# Changing a nanobody against a bacterial ACT-like domain

The starting design was a 122-residue nanobody (VHH) set against the strands and a helical stretch of an ACT-like domain-containing protein from Gammaproteobacteria. All structures here were modeled, so every effect on binding is a prediction, not a measurement.

Target sequence: MDDERLYRFEFPERPGALLAFLTAIGNNWNISLFHYRNHGSDYGRLLAGVQIPDVELESFRQHVDDLGYPHTDESDNPVYKMFLA

Starting nanobody: QVQLAESGGGLVQAGGSLRLSCAASGRTDDIFGMGWFRQAPGKERDFVAGIKLSNGKTYYADSVKGRFTITRDNYKNTLYLQMDSLKPEDTAVYYCKGATVDDDNFKPAAVWGQGTLVTVSS

Predicted structure:
Amino acid sequence: MDDERLYRFEFPERPGALLAFLTAIGNNWNISLFHYRNHGSDYGRLLAGVQIPDVELESFRQHVDDLGYPHTDESDNPVYKMFLA
Amino acid sequence: QVQLAESGGGLVQAGGSLRLSCAASGRTDDIFGMGWFRQAPGKERDFVAGIKLSNGKTYYADSVKGRFTITRDNYKNTLYLQMDSLKPEDTAVYYCKGATVDDDNFKPAAVWGQGTLVTVSS
């Protein structure tokens, strides 16, 4: 099964924020897509694909909420969703 | 920025075969999915086939399953569509699409090629 979900993050304090993300999320779930950029702003942006089994989804959402960084679930984005049969 | 260029279209008899190519250039590391769409005269652009780069999974419209095969050459950054058992109904302009990351807002974004015409005669 394809349990990949797509999330976009903004990290206002980039060095510590990215490490916190990798520690909280990457230690618990496989990150299958990882696109990170500093666009010359005071923050970094991440578009991440994360493989999250349905039974773990509430735990994942809690981990993301506990991180406290701006984020958006992009899994229903038409550009991405088109590849999910 | 990502640029896509299709080639390989042409005129072919029903029952024949063609292979389309789509060469990607520019920020190709930003691509996370690729696919083929087609637009027949007077119709909307319809999905044909796609591939998700994270796991290599392929997807096909029901109308082309078993006849078309999508593949990708990672080293050449080229997407292919092998079209076998072609029918007059397959006549369309075929477009390559890339699923990429928008530089401004970092959201999923589409990039399209210019299209290549496939005409299948009866």

Numbering runs sequentially along each chain, without an antibody scheme. The binder's CDR3 lay across the target's strands, with Phe106 against His35, Arg37 and Arg45 through Leu47. CDR1 reached the target's Leu33 and Arg37, while CDR2 met its acidic N-terminus and Phe83. Each round started from the baseline, the best design so far.

## Round 1: arginine in place of Asn55

With this CDR2 change, the binder was predicted to hold the target about as firmly. Asn55 had grazed the target's Asp2. Arginine rested on the target's Gln51 instead, forming no salt bridge despite the nearby acid.

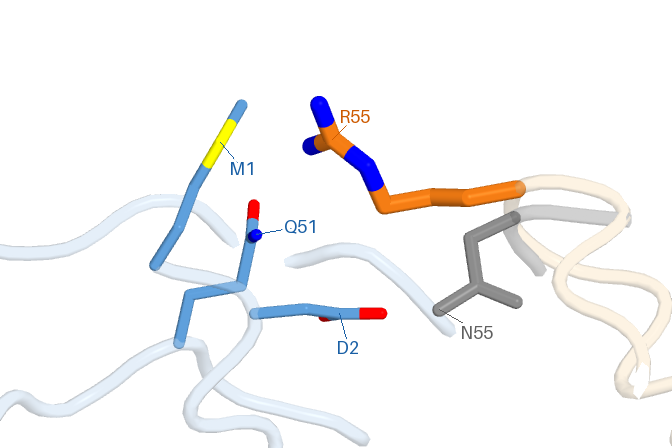
Arginine in place of Asn55 near the target's Asp2 and Gln51, with the old side chain gray, the new one orange and target residues blue. Throughout, dashed lines are the polar contacts of just the one model drawn; the text follows the consensus of the predictions, so the two can differ.

## Round 2: arginines in place of Val101 and Phe106

This CDR3 pair sharply reduced predicted binding, and no reliable pose emerged. Both original residues had covered the target's His35 and Leu47. Positive charges probably suited that patch poorly, flanked as it was by the target's own arginines.

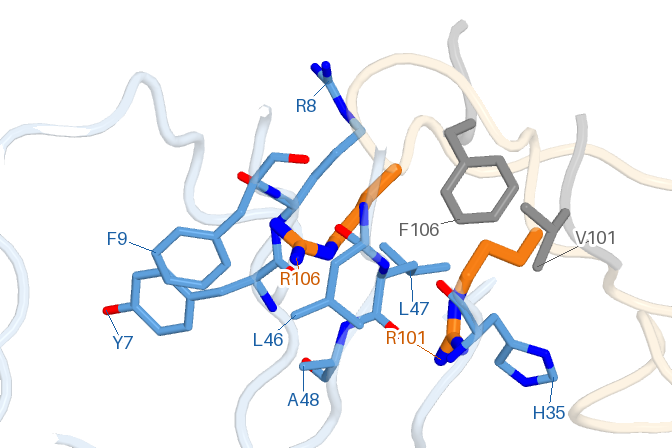
Arg101 and Arg106 laid onto the earlier pose, near the target's Arg8, His35 and Leu47.

## Round 3: tryptophan in place of Arg27, histidines in place of Lys52 and Ser54, asparagine in place of Lys107

Given these changes, computed binding dropped steeply, leaving the pose uncertain. Removing Arg27 and Lys107 might have eased repulsion from the target's Arg37 and Arg8. But mostly neutral histidine could hardly reproduce Lys52's salt bridges to the target's Asp2 and Glu4, one possible cause among several.

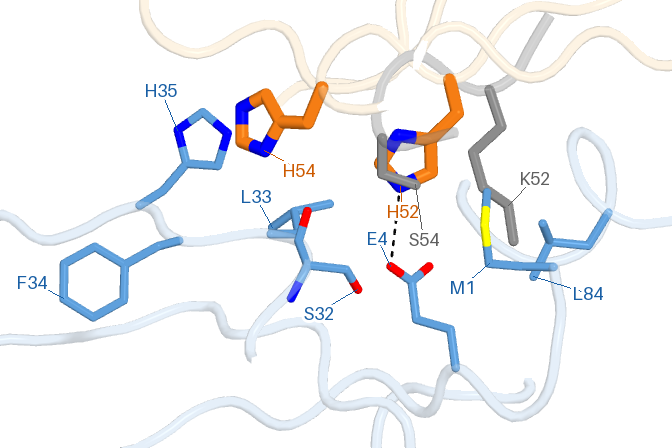
His52 and His54 near the target's Glu4, Ser32 and Leu33.

## Round 4: glutamate in place of Asp29

This CDR1 change seemed inconsequential for predicted binding. Both acids only brushed the target's His35, so the extra length found no partner.

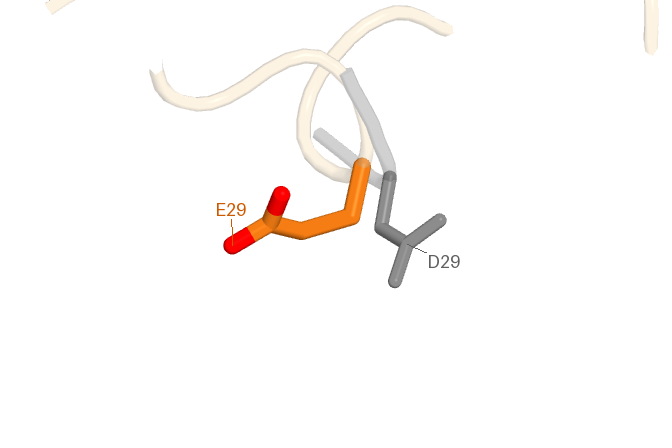
Glutamate in place of Asp29, with no target residue close enough to draw.

## Round 5: arginine in place of Asn55, valine in place of Thr100

The computed verdict was essentially unchanged binding. Arg55 now formed a salt bridge with the target's Asp3, while CDR3 position 100 still had no lasting contact. Losses elsewhere, including Pro108's contact with the target's Leu47, may have offset the bridge.

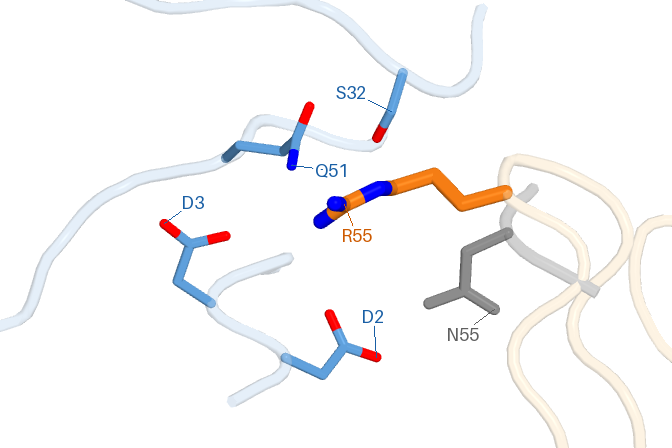
Arg55 near the target's Asp3, Ser32 and Gln51.

## Round 6: tyrosine in place of Phe32

Calculations indicated that this CDR1 change disfavored complex formation. Phe32 had sat against the target's Leu33 and Tyr80, and tyrosine kept only Leu33. The added hydroxyl perhaps fitted poorly in this pose, and Val101 also lost the target's His35.

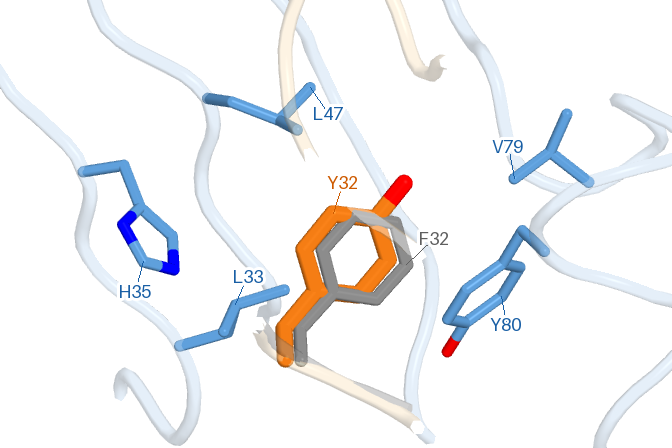
Tyr32 near the target's Leu33 and Tyr80.

## Round 7: glutamine in place of Gly35, asparagine in place of Ala99

With this pair, the modeled binder held the target less firmly and had no dependable pose. Gly35 in CDR1 had made no stable contact, while Ala99 in CDR3 had touched the target's Phe83. Larger polar groups may have crowded that ring.

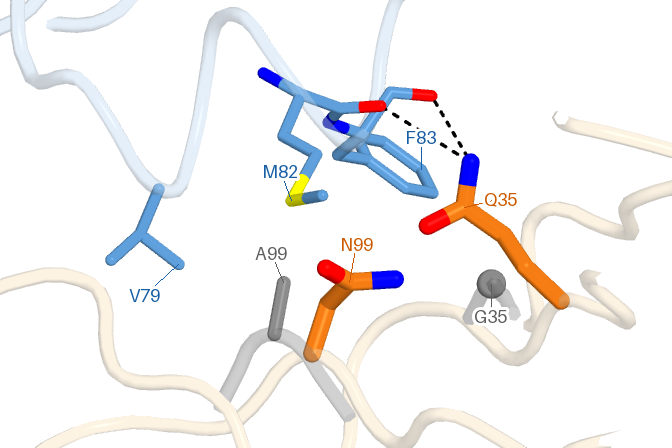
Gln35 and Asn99 near the target's Met82 and Phe83.

## Round 8: glutamate in place of Gly50, arginines in place of Tyr59 and Lys97, leucine in place of Pro108

This variant reduced predicted binding. Leu108 reached the target's Leu6 and Tyr80 but left Glu74 and Asn77. Glu50 pressed against the target's Phe83, Arg59 lost tyrosine's contacts with that residue, and Arg97 merely skimmed the helix. Crowding charges around a hydrophobic ring was plausibly costly.

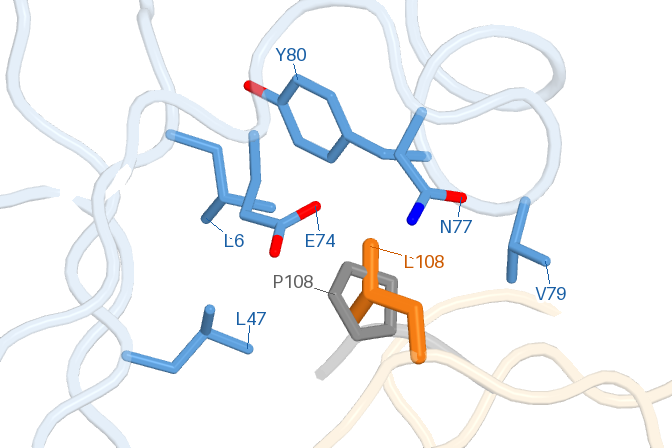
Leu108 near the target's Leu6, Leu47, Val79 and Tyr80.

## Round 9: alanine in place of Lys97, proline in place of Asp103

Given this CDR3 pair, predicted binding rose, and it became the baseline. Lys97 had leaned on the target's Met82, whereas alanine met Phe83. The binder's Phe37 and Ala110 gained the target's Phe83 and Val79, respectively, though Lys52 and Tyr59 lost Phe83.

Removing a long, charged side chain may have let the helix settle closer. Position 103 only grazed the target's His39 either way, but proline could have stiffened the loop, so the credit remained unassigned.

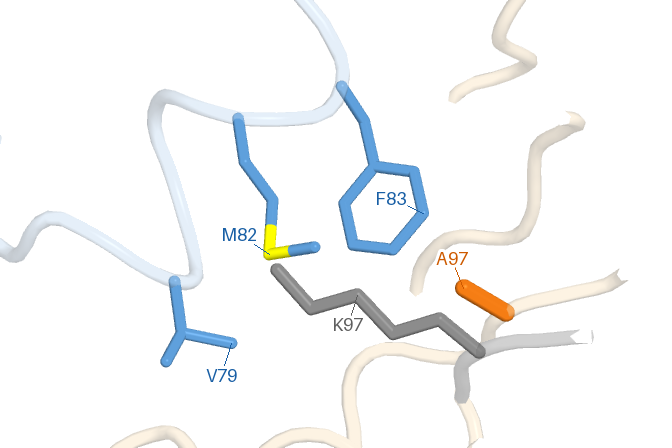
Ala97 near the target's Val79, Met82 and Phe83.

## Round 10: phenylalanine in place of Ser54, arginine in place of Asn55, lysine in place of Ala97, glycine in place of Ala99

This set appeared strongly unfavorable to predicted binding. Phe54 spread over the target's Ile31 through Phe34, and Arg55 hydrogen-bonded to its Asn30 and Ile31. However, Lys97 put a charge beside the target's Phe83, and Gly99 nearly lost that ring. Those helix-facing changes may have outweighed the new contacts.

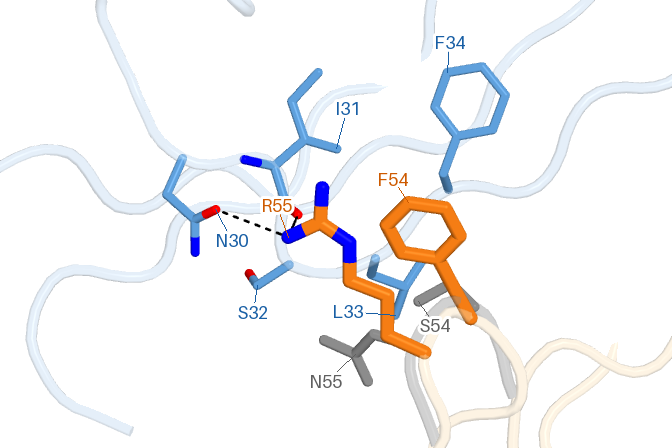
Phe54 and Arg55 near the target's Asn30 through Phe34, with the old binder laid onto the new pose.

## Round 11: glutamate in place of Asp29, phenylalanine in place of Ser54

The modeled verdict was improved binding, and both changes were kept. Phe54 traded serine's hydrogen bond to the target's Glu4 for packing along Ser32, Leu33 and Phe34, a largely nonpolar stretch suited to a ring. Glu29 gained a backbone hydrogen bond with the target's Arg37, as did Pro103 with its Arg45, and Lys57 took over the salt bridge to its Asp2.

Glu29 alone had been neutral, which pointed toward Phe54, although that test used an older baseline.

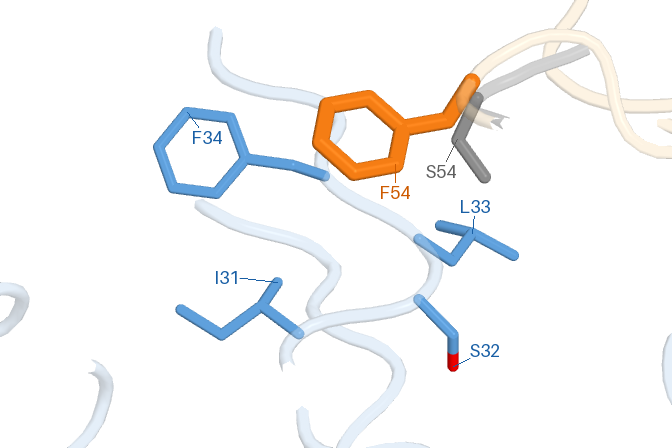
Phe54 near the target's Ser32, Leu33 and Phe34, with the old binder laid onto the new pose.

## Round 12: leucine in place of Glu29, valine in place of Asp30, glutamate in place of Gly35, asparagine in place of Phe106

Calculations indicated that these changes heavily disfavored the complex. Leu29 and Val30 gave up the acids' interactions with the target's Arg37, and Glu35 brought charge against its Phe83. Asn106 hydrogen-bonded to the target's His35 and Arg45 but abandoned Leu46 and Leu47. Those bonds probably could not replace a broadly buried ring.

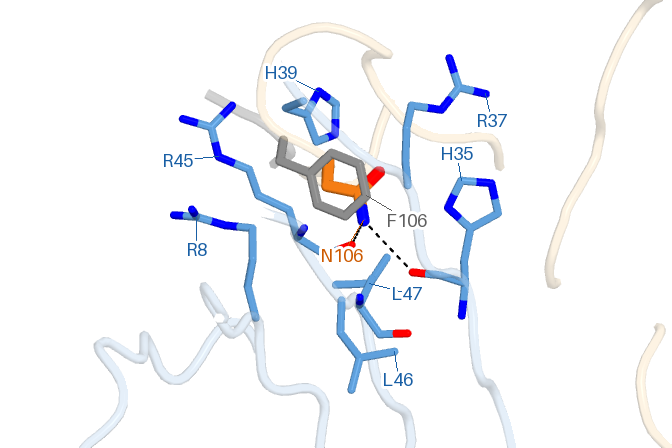
Asn106 near the target's His35, Arg45 and Leu47.

## Round 13: asparagine in place of Asp104

With this CDR3 change, the binder was expected to hold the target about as firmly. The backbone hydrogen bond with the target's Arg45 survived, suggesting that the side chain's charge mattered little.

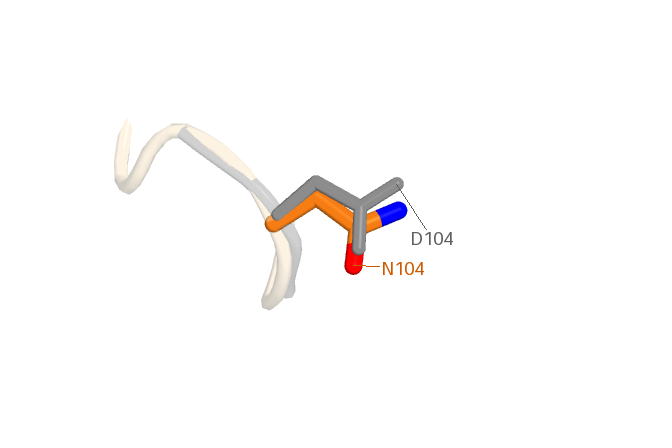
Asparagine in place of Asp104, with no target residue near enough to show.

## Round 14: phenylalanine in place of Asn55, isoleucine in place of Val101

This pair lowered computed binding. Ile101 added the target's Leu47 to its His35 contact, but Phe55 could not keep asparagine's hydrogen bond to the target's Ser32 backbone. Lys57 also lost its salt bridge, so polar losses may have outweighed the extra packing.

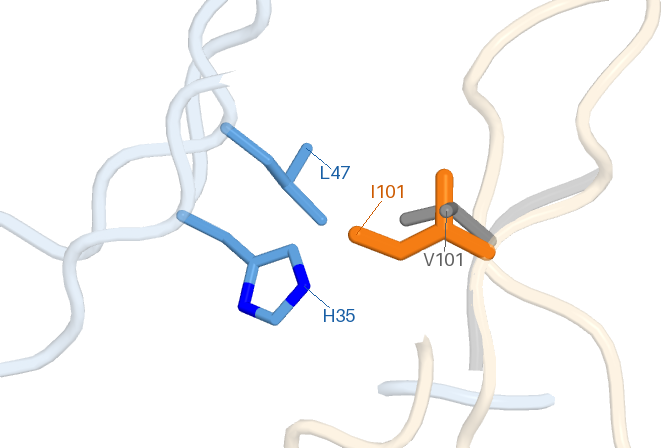
Ile101 near the target's His35 and Leu47.

## Round 15: arginine in place of Asn55

Given this change, predicted binding rose, and Arg55 joined the baseline. Its own contacts did not explain why: it gave up the bond to the target's Ser32 and only brushed Asn30 and Ile31. Elsewhere, Glu29 and Pro108 gained backbone hydrogen bonds with the target's His35 and Asn77, respectively. Arginine had been neutral earlier, so its benefit apparently depended on the surrounding design.

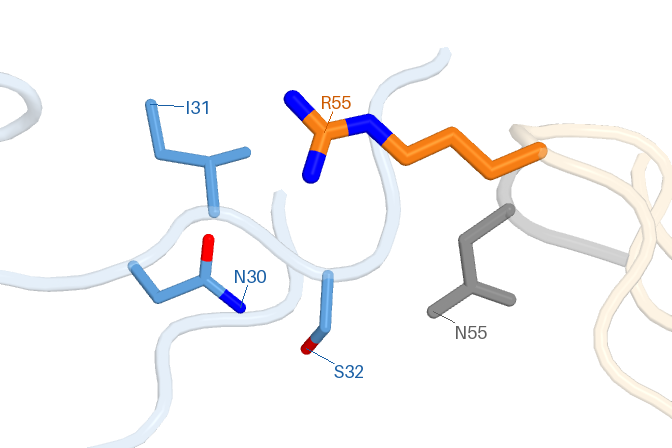
Arg55 near the target's Asn30, Ile31 and Ser32.

## Round 16: tyrosine in place of Phe32

This time tyrosine seemed neutral for modeled binding. Both rings touched the target's Leu33, His35, Leu47 and Leu84. Unlike in round 6, there was no contact with the target's Tyr80 to lose, which may explain the tolerance.

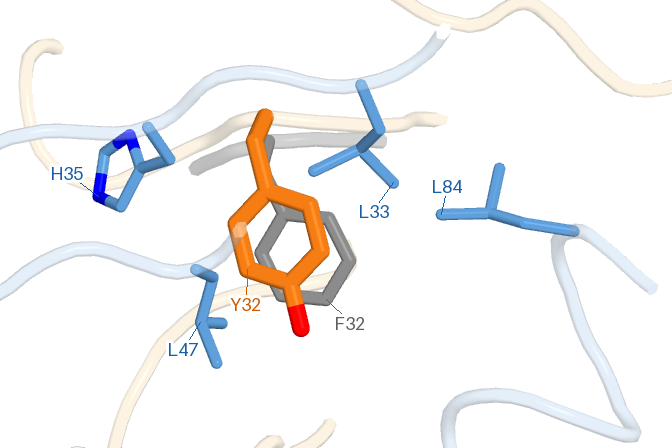
Tyr32 near the target's Leu33, His35, Leu47 and Leu84.

## Round 17: leucine in place of Ile31, alanines in place of Phe54 and Pro108, asparagine in place of Gly98

The computed verdict was greatly reduced binding, with no trustworthy pose. Ile31 and Gly98 had been marginal contacts. The alanines, however, removed the ring covering the target's Ile31 through Phe34 and the proline against its Leu47 and Val79, probably weakening two anchors at once.

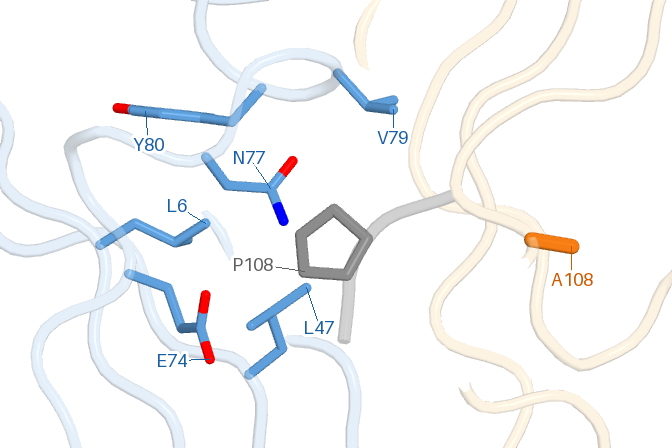
Ala108 laid onto the earlier pose, near the target's Leu47, Asn77 and Val79.

## Round 18: leucines in place of Phe32 and Phe54, tyrosine in place of Val101, phenylalanine in place of Pro108

Calculations indicated that this set strongly disfavored complex formation. Leu32 lost the target's Leu84, and Leu54 lost its Ile31. Tyr101 moved from the target's His35 to Arg8 and Leu47, while Phe108 reached Leu6 but lost proline's backbone bond to Asn77. The new rings may have displaced Phe106, which lost the target's Arg37, Leu46 and Leu47.

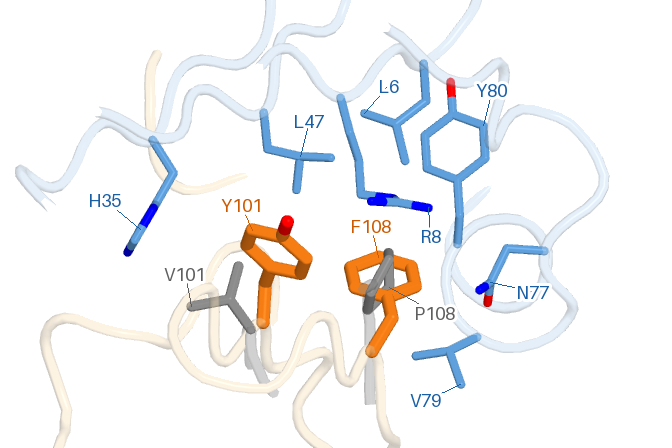
Tyr101 and Phe108 near the target's Leu6, Arg8 and Leu47.

## Round 19: tyrosine in place of Phe32, arginine in place of Lys52, histidine in place of Tyr59, valine in place of Thr100

With these changes, the binder was predicted to hold the target more firmly, and all were kept. Arg52 preserved lysine's bonds to the target's Glu4 and Ser32, exchanging contact with Leu84 for Met1. His59 hydrogen-bonded to the target's Phe83 backbone, where tyrosine had only grazed Leu84. Tyr32 kept most of its packing, and Val100 remained out of contact. The CDR2 changes looked the likelier contributors, but neither was tested alone.

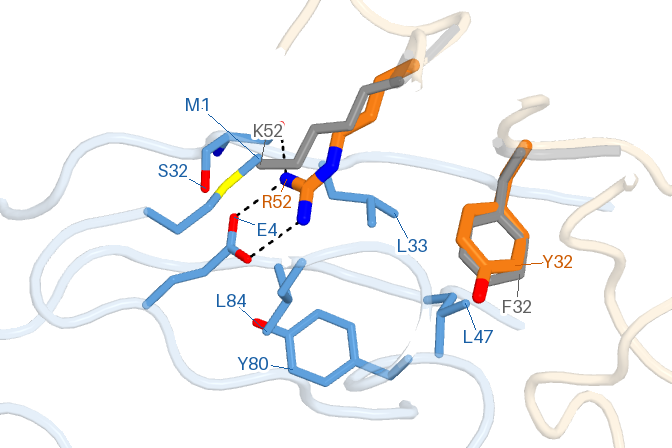
Arg52 and Tyr32 near the target's Met1, Glu4, Leu33 and Leu47.

## The final design and what the target favored

Round 19 gave the best design overall, with a confidently modeled interface and much better predicted binding than the start. It carried Glu29, Tyr32, Arg52, Phe54, Arg55, His59, Ala97, Val100 and Pro103.

Final sequence: QVQLAESGGGLVQAGGSLRLSCAASGRTEDIYGMGWFRQAPGKERDFVAGIRLFRGKTHYADSVKGRFTITRDNYKNTLYLQMDSLKPEDTAVYYCAGAVVDPDNFKPAAVWGQGTLVTVSS

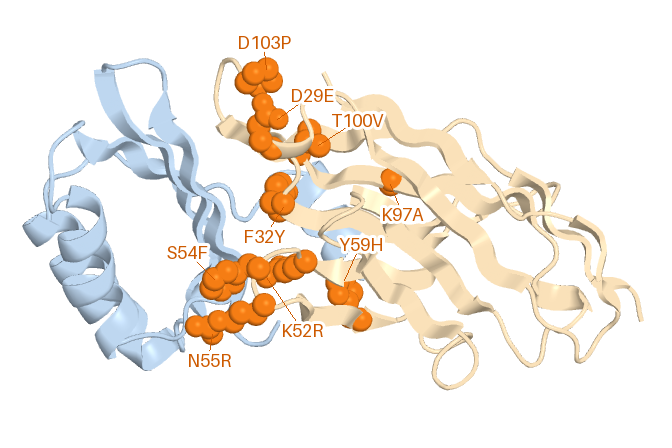
The final complex, with the target pale blue, the binder pale orange and side chains differing from the start as orange spheres.

The predictions favored aromatic side chains at binder positions 32, 54 and 106, covering the target's strands around Leu33, His35 and Leu47. Compact Val101 and Pro108 fitted alongside them. Facing the target's helix, they favored alanines at 97 and 99 against Phe83, with framework Phe37 and Trp112 on Met82. At the edges, they favored a positive residue at 52 for the target's Glu4, and backbone hydrogen bonds with its Arg37, Arg45 and Asn77.

The predictions argued against charged or bulky polar groups facing the target's Phe83 ring, shrinking the aromatic anchors, and crowding Phe106. Most of those warnings came from combined changes, so they applied more securely to patches than to single residues.